The target is a putative phosphatidylethanolamine-binding family protein from Pseudomonadota.

Target sequence: MMARVLSAVLFCSMFFSQNVLASRFSLHSADMATNKIMNIKQVFNRFGCHGGNLSPQLSWSYEPVGTKSFAITVYDPDAPTISGWWHWLLVDIPPSVHNVDTGASSLGKLPKGSFEIRNDYGLKNFGGPCPPSGEKRHRYIFTVWALKVSKLPIKKDSTAAMAGFSLVSNSIGKAELVPFYRR

Starting binder sequence: QPSAEEKLFRALQDLHRALRRLLRGRGSPRRTRAAARAFRRALEDARAEDDDPELTDFWAERLAFAERILDQ

The predicted pose of the binder on its target:
Amino acid sequence: MMARVLSAVLFCSMFFSQNVLASRFSLHSADMATNKIMNIKQVFNRFGCHGGNLSPQLSWSYEPVGTKSFAITVYDPDAPTISGWWHWLLVDIPPSVHNVDTGASSLGKLPKGSFEIRNDYGLKNFGGPCPPSGEKRHRYIFTVWALKVSKLPIKKDSTAAMAGFSLVSNSIGKAELVPFYRR
Amino acid sequence: QPSAEEKLFRALQDLHRALRRLLRGRGSPRRTRAAARAFRRALEDARAEDDDPELTDFWAERLAFAERILDQ
């Protein structure tokens, strides 16, 4: 009875430790927070939207050991499309980099060696929210990916979907930040 | 009055909704083709008003791919 109880406690402790370690990789922003409305500064500036289209400040820490590069993506799973809407894809971020400043996309302040993939607006930049008027709020999933490769095996003209597949295939961890927006 | 660019974005959303319904077994190939034609017209109008070749070429390529799928 004692040995079985002790084994169950140790097993649960190991399980908790694994869960805690898996959640240590974290993503933060000075410009937004999970379950908060996105600021007009980040909203798209075309297609009937009149925001600032300014990419947010993002910082991250506690990536898994063995991380060789990072990527940032922004994805709307609530878009009225077949496969959601990719708003931003920034890849090949060096492993020494843990921050991008507000406006990094539009102001040309991306990390050296990184590049943007064309988003679902058709642009190689951050494309802010522009959900249809009157719909329920959309989630905008900001993800930092910790990757086991120093460079993703994709071309600069790859589609957002192909880039997303490559990220999943080469990821050893990810952290998310999920604001919302509606208009 | 919505701009030609805003109308294009709405037509794209309509096409995607139609494709989504079709793939889920609740749609119509006829209605989806009609949505694709409406998107093509909106694309032509946007090119005529304020052509942004990088953007409009991107959308034209994606429309052509969708039309090839619908014709199979």

All structures and changes in binding described here are computational predictions, not laboratory measurements.

The first design combines the binder mutations E5L and F58L. E5 lies against the target's R46 and F47, forming a salt bridge with R46, while F58 rests on the target's R118, Y121 and G122. Predicted affinity decreases. Both leucines only graze the target, so the lost charge pair, the lost aromatic surface or both may be responsible. The starting binder remains the template on which further mutations are made.

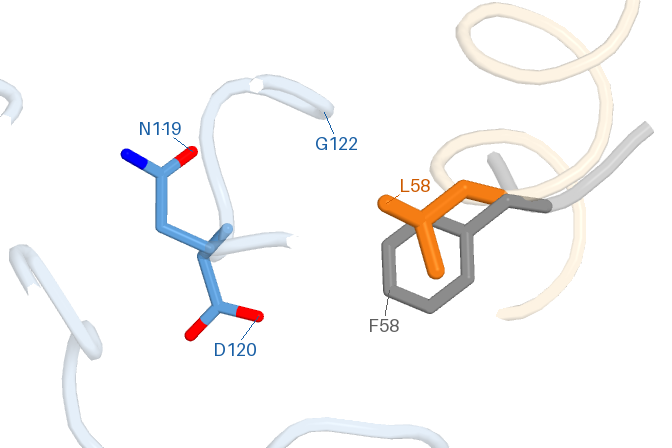
F58L beside target residues N119, D120 and G122, with the old binder overlaid on the new pose, the old side chain in gray, the new one in orange and the target's residues in blue. Each close-up shows one of several predicted models, with close polar atoms joined by dashes; only those that persist from model to model count as bonds in the text.

The next design pairs Q13M with E54R. Q13, in the first helix, only brushes the target's P80, C130 and P132, and E54, in the third, has no lasting contact. The modelled interaction gets weaker, and neither mutation is kept. M13 settles against the target's P80, T81 and W85, but R54 brings a positive charge close to the target's R46. Repulsion between the arginines may outweigh the added packing.

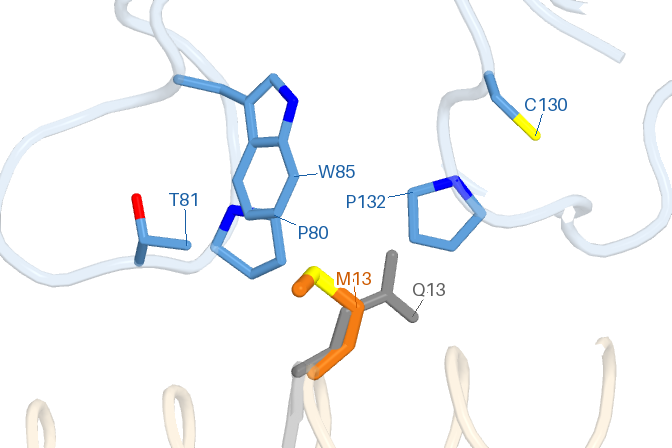
Q13M with target residues P80, T81, W85, C130 and P132.

E6N and L55I alter two binder residues that touch the target's F47, with E6 also lying against G48. Predicted binding is weaker, so the template is unchanged. Both replacements still meet F47, while N6 hydrogen-bonds to the backbone of the target's G48 and I55 reaches its L123. These contacts do not account for the decline.

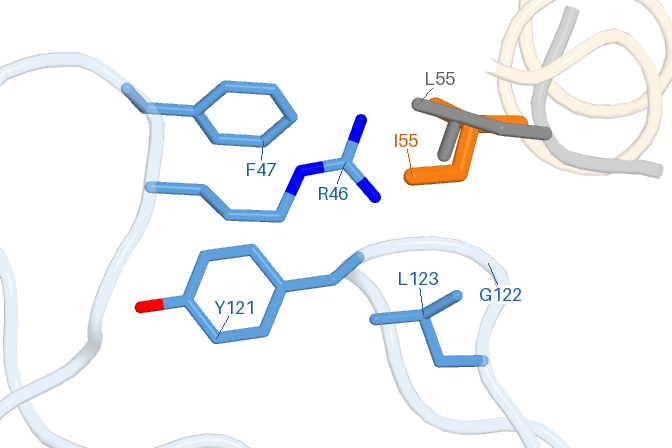
L55I with target residues R46, F47, Y121, G122 and L123.

Q13M is then made alone, replacing the glutamine that skims the target's P80, C130 and P132. Predicted affinity increases, and this design becomes the template. Methionine packs against the target's P80 and W85, whose rings probably suit a flexible, nonpolar side chain better than a polar amide. The result also points to E54R as the liability in the earlier pair.

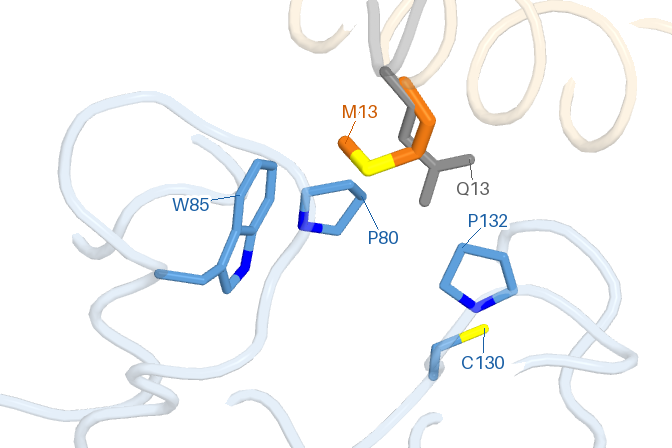
Q13M with target residues P80, W85, C130 and P132.

R20K shortens a binder side chain that contacts the target's P80 and I82 and hydrogen-bonds to the backbone of T81. Predicted affinity is essentially unchanged, and the template keeps arginine. Lysine preserves the charge and the hydrogen bond and now rests on T81, which may explain why the two are interchangeable here.

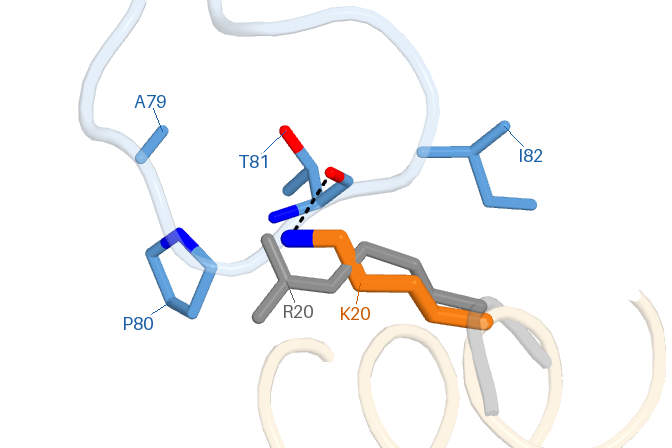
R20K with target residues A79, P80, T81 and I82.

The following design carries H16E and F65K. H16 sits against the target's T81, whereas F65 has no persistent contact. The modelled interaction gets stronger, and both mutations enter the template. E16 still touches T81 and adds a hydrogen bond to the backbone of the target's I82, as befits a carboxylate, a good acceptor for backbone NH groups. K65 stays clear of the target. The new bond is a plausible cause, although an indirect effect of F65K cannot be excluded.

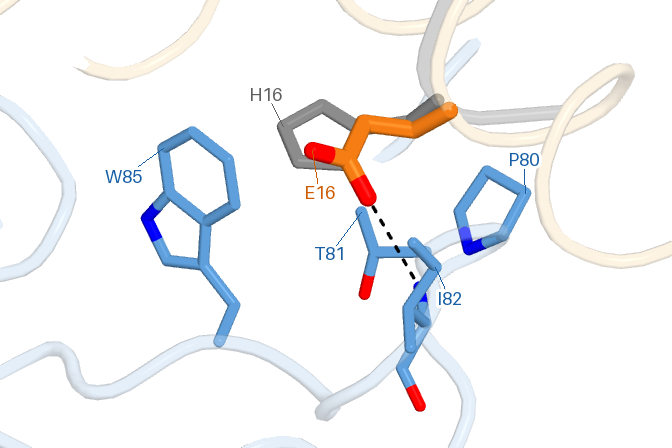
H16E with target residues P80, T81, I82 and W85.

E16Y exchanges this glutamate, with its contacts to the target's T81 and I82, for an aromatic residue. Predicted affinity is lower, and glutamate stays. Tyrosine keeps the T81 contact but loses the backbone hydrogen bond. Since histidine also lacks that bond, the position appears to reward a well-placed acceptor more than a ring.

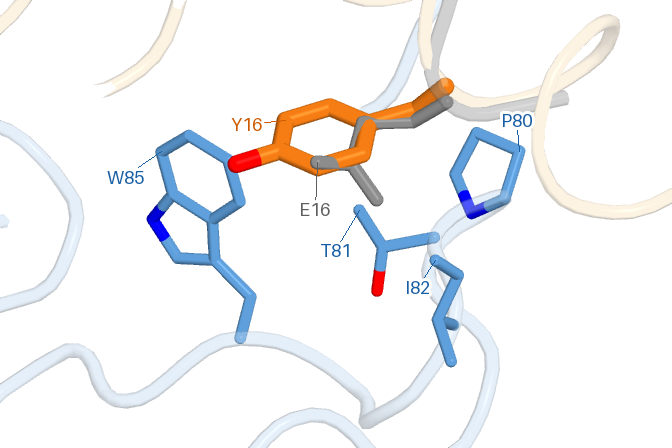
E16Y with target residues P80, T81, I82 and W85.

L12M changes a binder leucine that rests on the target's W85. Predicted binding is about the same, and the mutation is not adopted. Methionine meets the same tryptophan, suggesting that either nonpolar side chain covers it adequately.

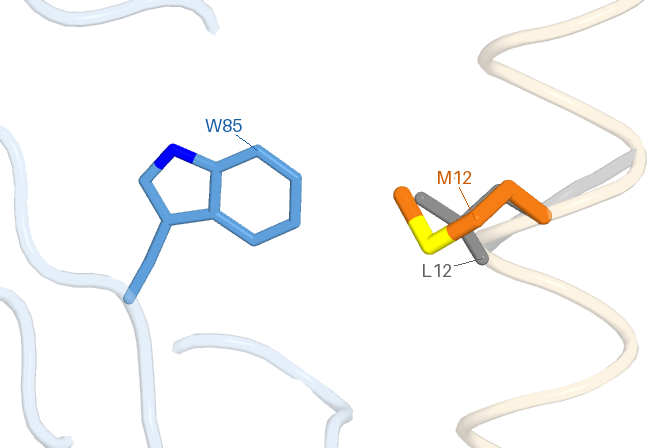
L12M with target residue W85.

E5Q and R17S each remove a charge from the binder. In this template, E5 forms a salt bridge with the target's R46, packs against R46 and F47, and hydrogen-bonds to the F47 backbone. R17 lies on the target's P80 and pairs with its E135. Predicted affinity decreases, and both original residues are retained. Q5 keeps only its packing on F47, and S17 only an existing backbone-to-backbone hydrogen bond with P80. The lost salt bridges are a likely cause, though their separate contributions are unknown.

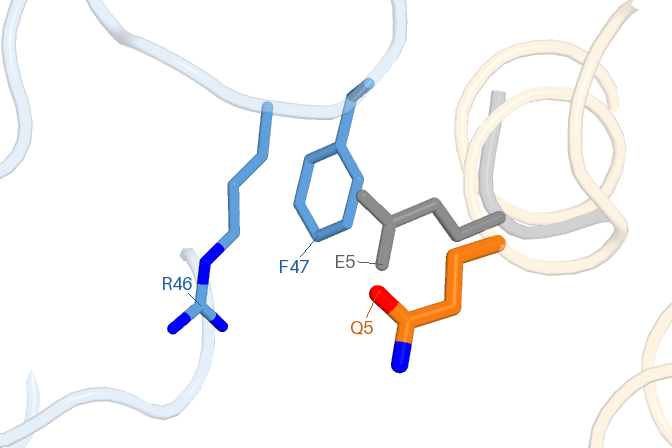
E5Q with target residues R46 and F47.

R20L and R62V come next. R20 now touches the target's P80 and hydrogen-bonds to the A79 backbone. R62 lies against the target's W85 and engages D120 through both a salt bridge and a backbone hydrogen bond. Predicted binding is far weaker, and the template stands. L20 meets the target's I82 but cannot hydrogen-bond through its side chain, and the binder's L23 loses contact with I82. V62, short and uncharged, no longer holds on to the target. Either mutation could be costly.

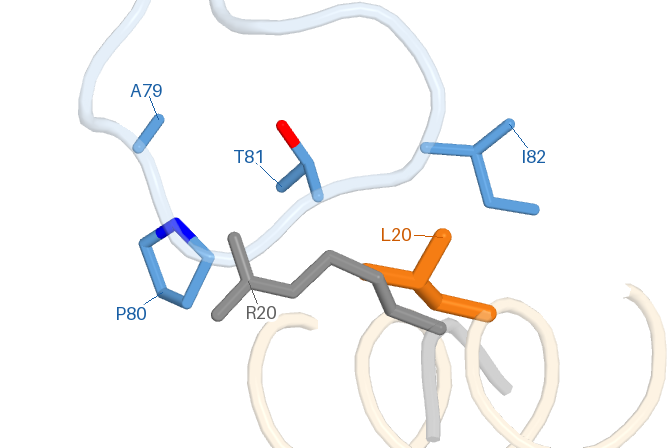
R20L with target residues A79, P80, T81 and I82.

A related design combines R20Q with R62V, replacing the same arginines, one beside the target's A79 and P80 and the other at W85 and D120. Predicted affinity is much lower, and the design is set aside. Q20 hydrogen-bonds to the target's T81 backbone, while V62 again makes no stable contact. Because a polar residue at position 20 does not rescue the design, suspicion falls mainly on R62V. However, that mutation is never tested alone, and both designs also remove the charge at position 20.

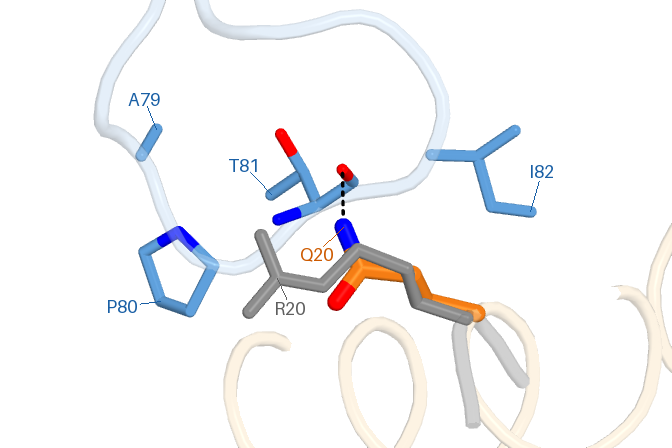
R20Q with target residues A79, P80, T81 and I82.

F9Y is next combined with R20K. The binder's F9 sits among the target's F47, W85, Y121 and C130, and R20 contacts A79 and P80. Predicted affinity is higher, and both mutations are carried forward. Y9 preserves the ring's packing and adds a hydrogen bond to the C130 backbone, while K20 shifts onto T81. As R20K made little difference on an earlier template, the gain probably comes from the tyrosine hydroxyl finding a polar partner beside an aromatic pocket.

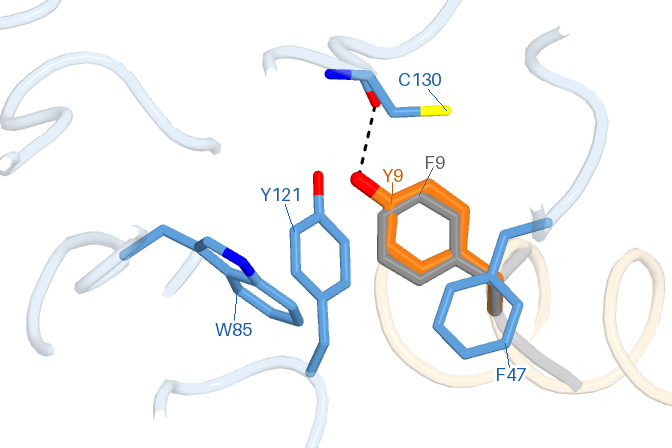
F9Y with target residues F47, W85, Y121 and C130.

Another design introduces L19H and F58L. L19 touches the target's I82, and F58 spreads across R118, D120, Y121 and G122. The modelled interaction gets weaker, leaving the template as it is. H19 still meets I82, though it is a more polar partner for that nonpolar residue. L58 retains only G122, and the binder's W59 loses its hydrogen bond to the target's Y121 backbone. Both mutations may contribute.

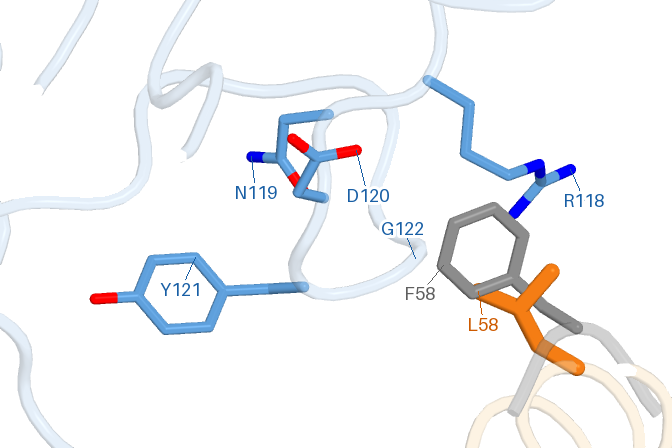
F58L, made alongside L19H, with target residues R118, N119, D120, Y121 and G122.

F58L on its own removes the same ring from the target loop running from R118 to G122. Predicted affinity decreases, so phenylalanine is retained. Leucine touches only R118, suggesting that a broad, flat side chain is needed to span this loop. This agrees with both earlier designs containing F58L.

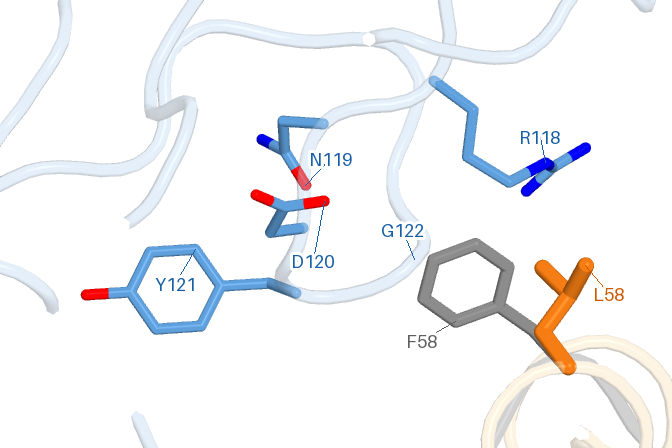
F58L, made alone, with target residues R118, N119, D120, Y121 and G122.

K7T replaces a binder lysine that has no sustained contact with the target. The modelled interaction hardly changes, and lysine is kept. Threonine also stays out of the interface, which probably explains the lack of effect.

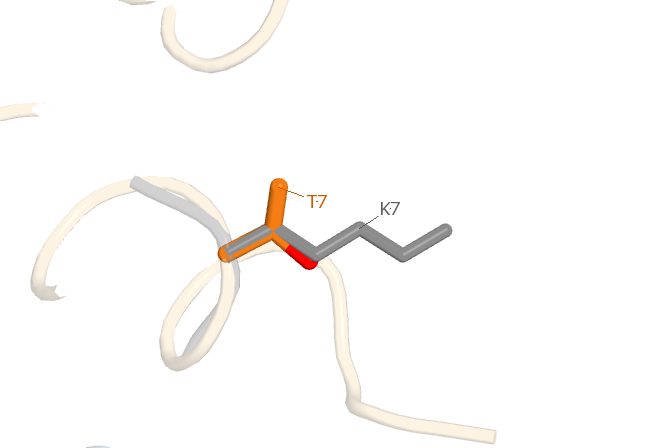
K7T, with no target residue near enough to be drawn.

The best design overall carries F9Y, Q13M, H16E, R20K and F65K. Its predicted binding is far stronger than that of the starting binder, and its interface is modelled with confidence.

Final binder sequence: QPSAEEKLYRALMDLERALKRLLRGRGSPRRTRAAARAFRRALEDARAEDDDPELTDFWAERLAKAERILDQ

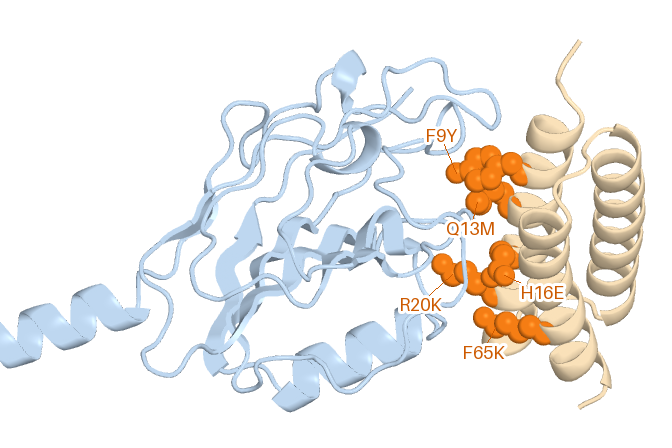
The final complex, with the target in pale blue, the binder in pale orange and side chains that differ from the start as orange spheres.

Against this target, the predictions favor nonpolar packing supported by hydrogen bonds to the target's backbone. In the binder's first helix, this means tyrosine at position 9 among the target's F47, W85, Y121 and C130, methionine at 13 against P80 and W85, and glutamate at 16 bonding to I82. Leucine or methionine serves at 12, and arginine or lysine at 20. In the third helix, phenylalanine at 58 covers the target's R118 to G122 loop, next to W59, which bonds to Y121 but is never varied.

On the less direct evidence of paired mutations, the predictions also favor keeping the salt bridges from the binder's E5, R17 and especially R62 to the target's R46, E135 and D120, respectively. They disfavor leucine at 58, tyrosine at 16 and, probably, a positive charge at 54, close to the target's R46.